Mutating a minibinder against a flavodoxin-like protein

The target was a flavodoxin-like domain-containing protein from unclassified Clostridia.

Target sequence: MKILIAYYSKTGNTQFVAEKLAEELSKENTVEVKKIELKKPLGIFKGSWEAIRGKEPEILDLGISPADYDMVCIGCPIWAFNPHPAFNSIVSQCGSLSGIKTAVFATHGGQKKNALGKMVERVKDKGAEKVLYADFMVEDKEKTARKIESFAINLLSGF

Starting binder sequence: MKRYDDMTDAELLREVERLQNELAARYGIDPEMREKLRRMAARDRRAAKFVLRFLEAIKLSAN

All structures and binding effects described here were inferred by computation, not observed in experiments.

The first variant changed Asp30 to Glu, in the loop after the binder's first helix, where the aspartate lay against target Phe45. It was expected to be a much stronger binder than the starting design and became the incumbent, the design to beat. Glu30 hydrogen-bonded to the backbone of target Gly43, and binder Ile29 and Leu37 gained contact with target Phe45. The extra methylene probably brought the carboxylate within reach of the target backbone.

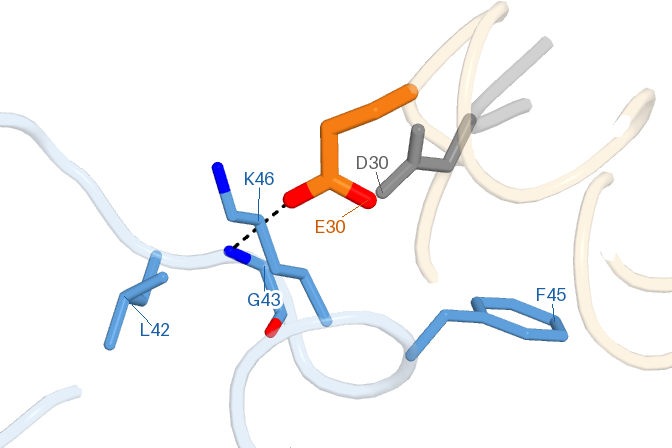
Asp30 to Glu beside target Leu42, Gly43, Phe45 and Lys46, with the old side chain gray, the new one orange and target residues blue. Here and below, any dashes link polar atoms that lie close in one sampled model; the text follows the consensus of the predictions, so the two can differ.

The next variant combined Ala24 to Ile, Glu30 to His and Ile58 to Thr. Ala24, in the first helix, grazed target Phe45; Glu30 bonded to target Gly43; and Ile58, in the third helix, rested on target Ile44, Phe45 and Ser48. The result was expected to be a much weaker binder and was dropped. No reliable pose emerged. Losing the carboxylate or the nonpolar bulk at 58 could have mattered, but the effects could not be separated.

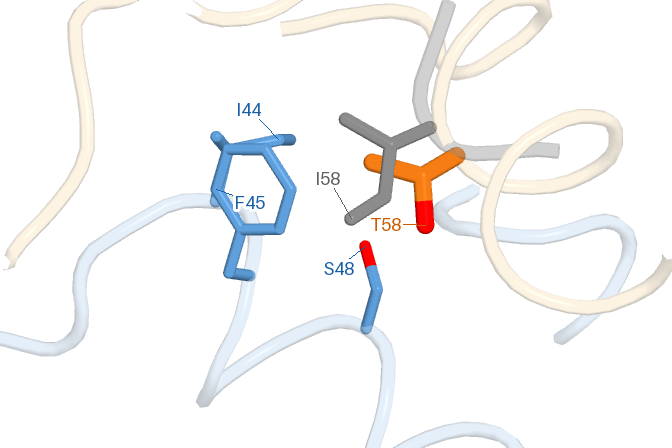
Ile58 to Thr, with target Ile44, Phe45 and Ser48.

Leu37 to Ala, Ala57 to Met and Leu60 to Trp came together. Leu37, in the second helix, touched target Phe45; in the third, Ala57 touched target Ala80 and Phe81, and Leu60 target Phe81 and Gln111. A much weaker binder was expected, so the incumbent stayed. The pose shifted: Met57 kept target Phe81, but Ala37 and Trp60 only brushed the target, and binder Met33 and Lys36 left target Trp49. Shrinking one contact while enlarging others may have spoiled the fit.

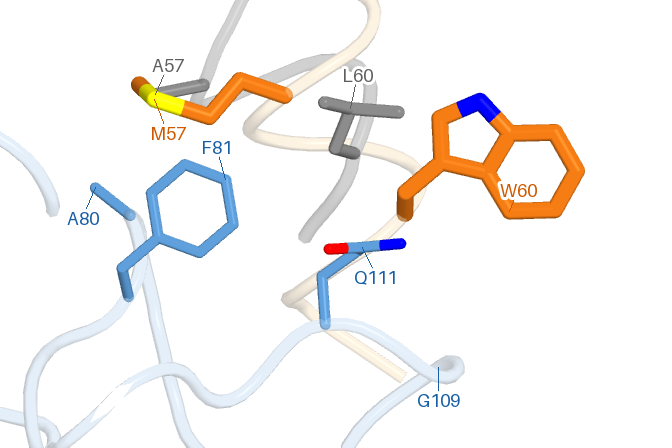
Leu60 to Trp and Ala57 to Met, with target Ala80, Phe81, Gly109 and Gln111.

Leu23 to Thr altered a first-helix residue lying on target Phe45. This variant was expected to be a much weaker binder and was discarded. Thr23 still touched the ring, so contacts alone did not explain the drop. Threonine, being smaller, more polar and less suited to helices, plausibly made a poorer partner.

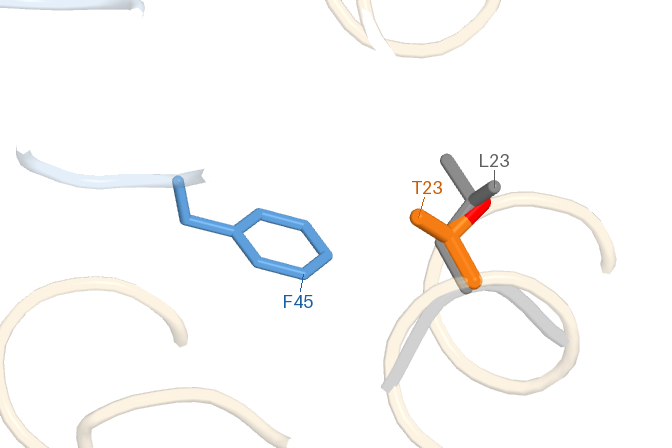
Leu23 to Thr, with target Phe45.

Another variant joined Glu32 to Met, Phe54 to Ala and Ala57 to Leu. Glu32 had no lasting target contact, Phe54 in the third helix lay against target Ser48, Trp49 and Ile52, and Ala57 met target Ala80 and Phe81. Expected to be a much weaker binder, it was set aside. The prediction found no dependable pose. A cavity at 54 or crowding at 57 was possible, though neither was isolated.

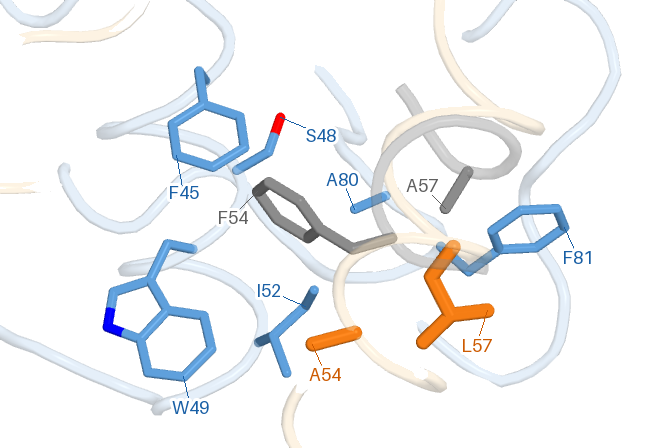
Phe54 to Ala and Ala57 to Leu, with target Phe45, Ser48, Trp49, Ile52, Ala80 and Phe81.

Gln20 to Ile changed a first-helix residue that just skimmed target Phe45. The variant was expected to be a comparable binder and was not adopted. Ile20 also only skimmed the ring, probably too lightly for its hydrophobicity to help.

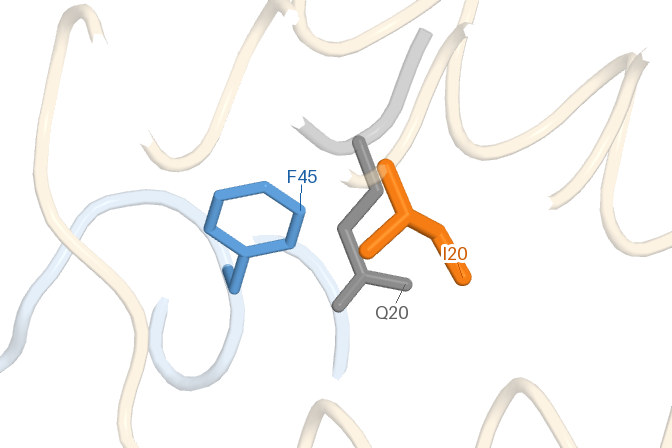
Gln20 to Ile, with target Phe45.

Arg53 to His replaced a third-helix residue with no persistent target contact. Predicted binding was about unchanged, and the incumbent remained. The histidine did not engage the target either, which likely explained the indifference.

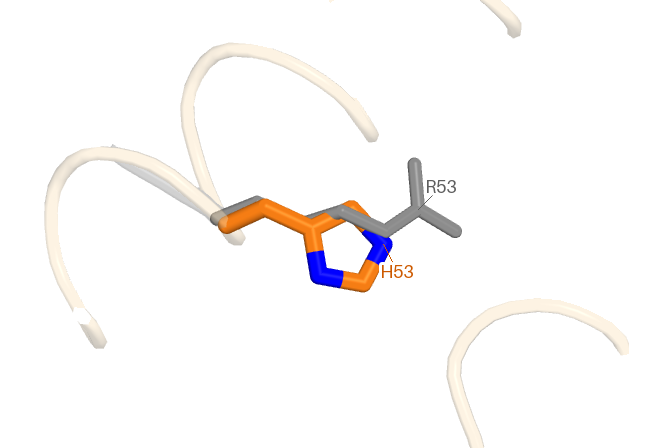
Arg53 to His, with no target residue close enough to draw.

Ser61 to Leu came at the end of the third helix, where the serine hydrogen-bonded to the backbone of target Ala80. A weaker binder was expected, and the mutation was not kept. Leu61 lay against target Ile44 and Trp79, but this nonpolar contact apparently did not repay the loss of the hydroxyl's bond.

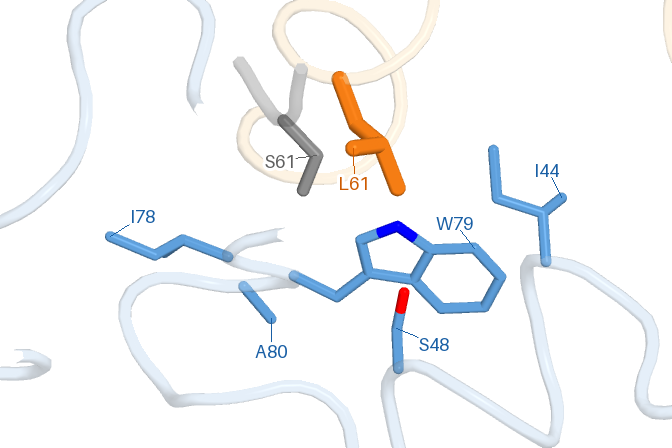
Ser61 to Leu, with target Ile44, Ser48, Ile78, Trp79 and Ala80.

Glu35 to Arg, Ala62 to Val and Asn63 to Gly were tried together. Glu35 had no steady target partner. In the binder's tail, Ala62 touched target His108 and bonded through its backbone to target Trp79, while Asn63's backbone bonded to target Thr11 and Asn13. This variant was expected to be a stronger binder and became the incumbent. Val62 nestled against target Ile44 and Trp79, Gly63 kept the bond to target Asn13, and Arg35 stayed clear. Binder Leu60 and Ser61 gained hydrogen bonds to the backbone of target Gln111 and Phe81, respectively, while binder Ile58 left target Ile44. The tail may have settled better, but no single mutation could be credited.

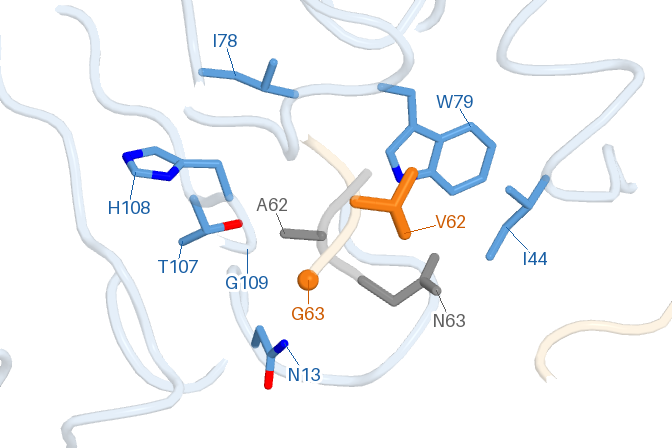
Asn63 to Gly and Ala62 to Val, with target Asn13, Ile44, Trp79, His108 and Gly109.

Lys2 to Ser altered the binder's N-terminal loop, where the lysine made no regular target contact. The variant was expected to be an equivalent binder and was left behind. Ser2 made none either, suggesting that this position mattered little.

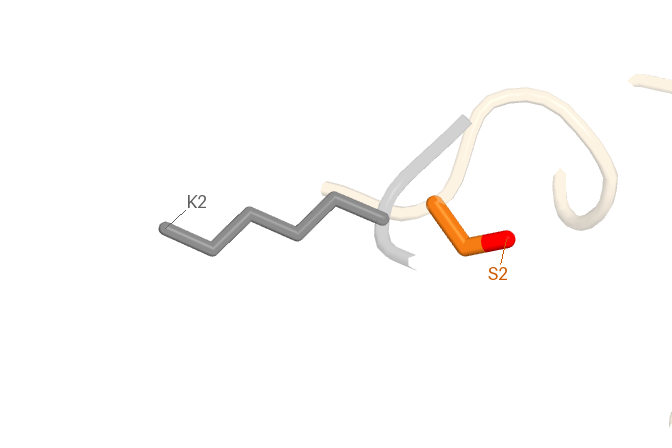
Lys2 to Ser, with no target residue near enough to show.

Ile29 to Asp changed a loop residue that rested on target Phe45. It was expected to give a stronger binder, and this variant took over as incumbent. Asp29 had no steady target contact, but binder Gln20 and Ala24 now pressed on target Phe45. Binder Glu30 traded its bond to target Gly43 for side-by-side contact, and binder Phe54 left target Phe45. Perhaps a solvent-friendly residue let the loop and first helix reseat around the ring.

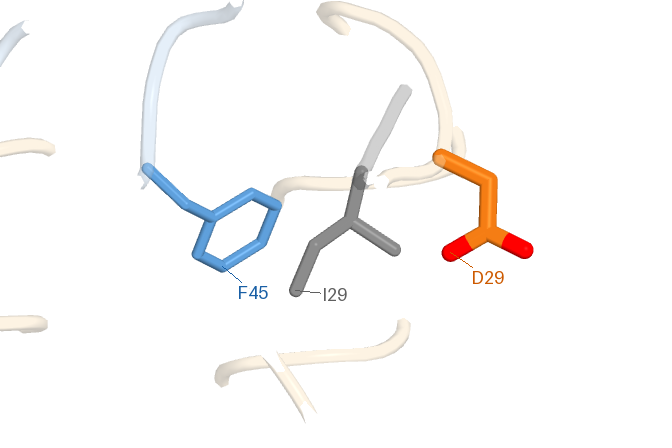
Ile29 to Asp, with target Phe45.

Ile58 to Phe enlarged a third-helix residue that now sat against target Ser48. The expectation was a much weaker binder, so the incumbent stood. No trustworthy pose was found; the rigid ring may have been too large for the space.

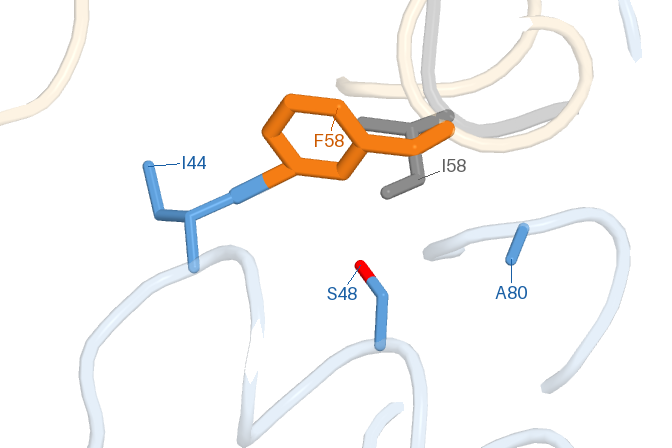
Ile58 to Phe, with target Ile44, Ser48 and Ala80.

Glu30 to Ile replaced a residue that, in this incumbent, touched target Gly43 and Phe45 and hydrogen-bonded to the backbone of target Ile44, Phe45 and Lys46. The variant was expected to be a much weaker binder and was rejected. Ile30 met target Leu42 and Gly43 but could form no side-chain hydrogen bonds. Backbone amides at the start of a helix often welcome a carboxylate, and that capping was probably what was lost.

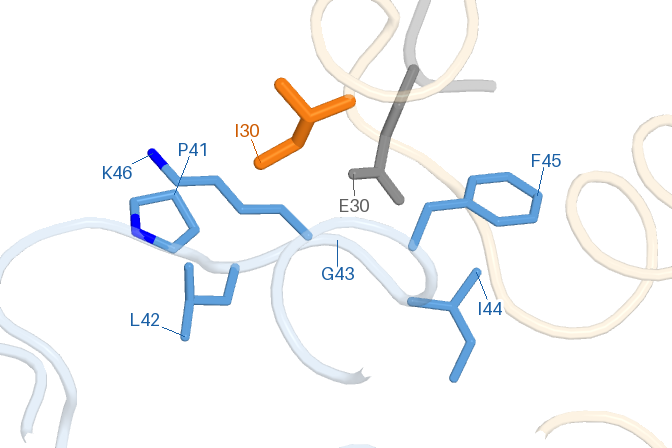
Glu30 to Ile, with target Leu42, Gly43, Ile44, Phe45 and Lys46.

Ser61 to Leu was then applied to the current incumbent, whose serine bonded to the backbone of target Ala80, Phe81 and Gly109. This time a much weaker binder was expected, and Ser61 stayed. Leu61 again lay on target Ile44 and Trp79, while binder Val62 lost those contacts and binder Leu60 its bond to target Gln111. The leucine seemingly displaced the valine as well as breaking the serine's bonds, which could explain the larger cost.

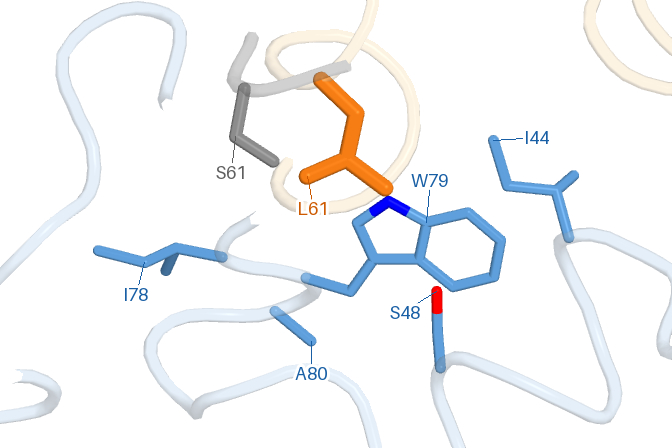
Ser61 to Leu, the old binder laid onto the new pose, with target Ile44, Ser48, Ile78, Trp79 and Ala80.

Gln20 to Met changed a residue now lying on target Phe45. Expected to be a similar binder, the variant was not retained. Met20 kept the contact and binder Ile58 also reached the ring. As with isoleucine, added hydrophobicity at 20 seemed to matter little.

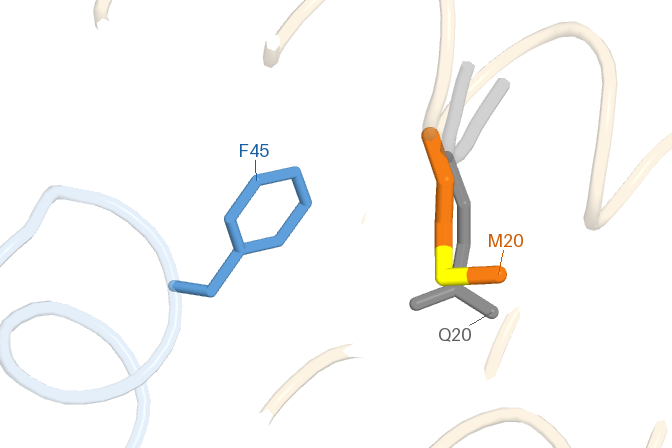
Gln20 to Met, with target Phe45.

Phe54 to His swapped the ring that faced target Ser48, Trp49 and Ile52. A binder of about equal strength was expected, and Phe54 was kept. His54 touched the same residues, suggesting that a flat ring sufficed even when more polar.

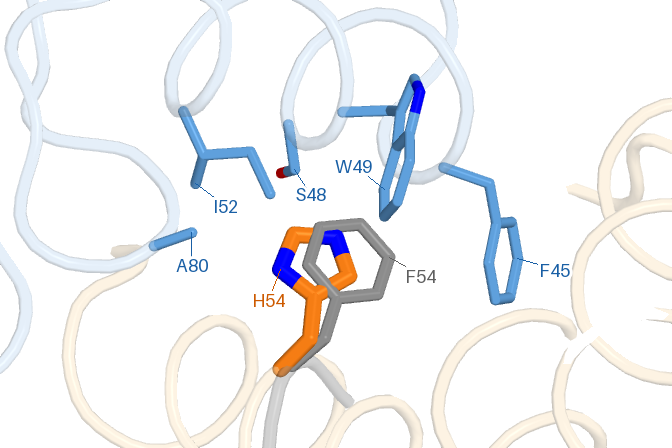
Phe54 to His, with target Phe45, Ser48, Trp49 and Ile52.

Glu30 to Asp shortened the side chain bonded to the backbone of target Ile44, Phe45 and Lys46. It was expected to yield a weaker binder, leaving the incumbent in place. Asp30 still touched target Gly43 and Phe45 but bonded only to target Lys46, so reach apparently mattered alongside charge.

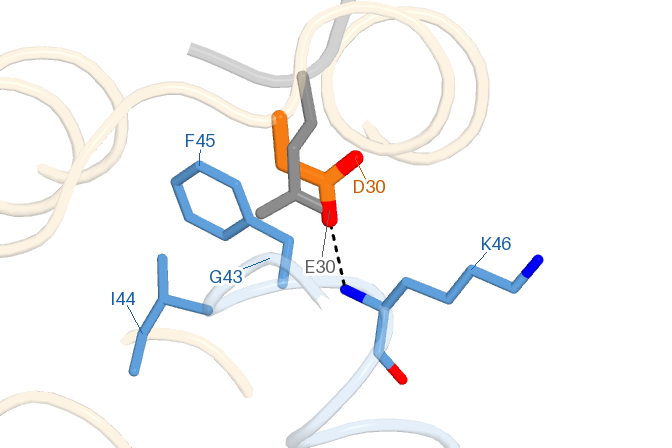
Glu30 to Asp, with target Gly43, Ile44, Phe45 and Lys46.

The best design overall carried Ile29 to Asp, Asp30 to Glu, Glu35 to Arg, Ala62 to Val and Asn63 to Gly. It had a confidently modelled interface and was expected to be a much stronger binder than the start.

Final binder sequence: MKRYDDMTDAELLREVERLQNELAARYGDEPEMRRKLRRMAARDRRAAKFVLRFLEAIKLSVG

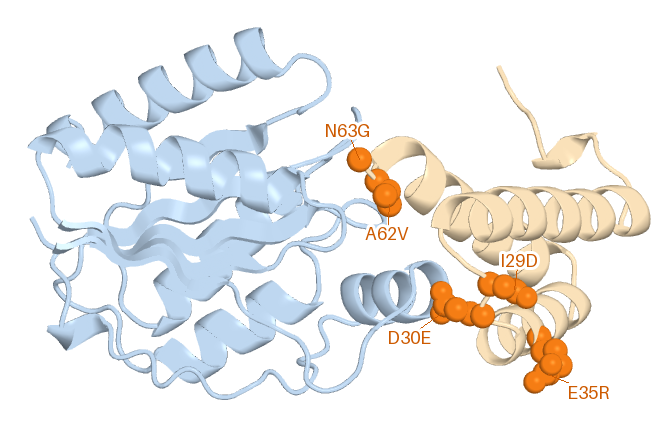
The final complex, target pale blue and binder pale orange, with side chains that differ from the start as orange spheres.

For this target, the predictions favored glutamate at binder position 30, long enough to reach the backbone of target Ile44 through Lys46, with aspartate over isoleucine at 29. They favored nonpolar cover for target Phe45, notably from binder Leu23, and a ring at binder 54 against target Trp49, which binder Met33, Leu37, Met40 and Phe50 also covered. Near target Trp79 through Phe81, they favored a small hydrogen-bonding serine at binder 61 and, as part of a combined change, valine at 62 and glycine at 63. Binder positions 2, 20 and 53 tolerated the changes tried. The predictions argued against a shorter or nonpolar side chain at 30, threonine at 23, phenylalanine at 58, leucine at 61 and, less certainly, enlarging Ala57.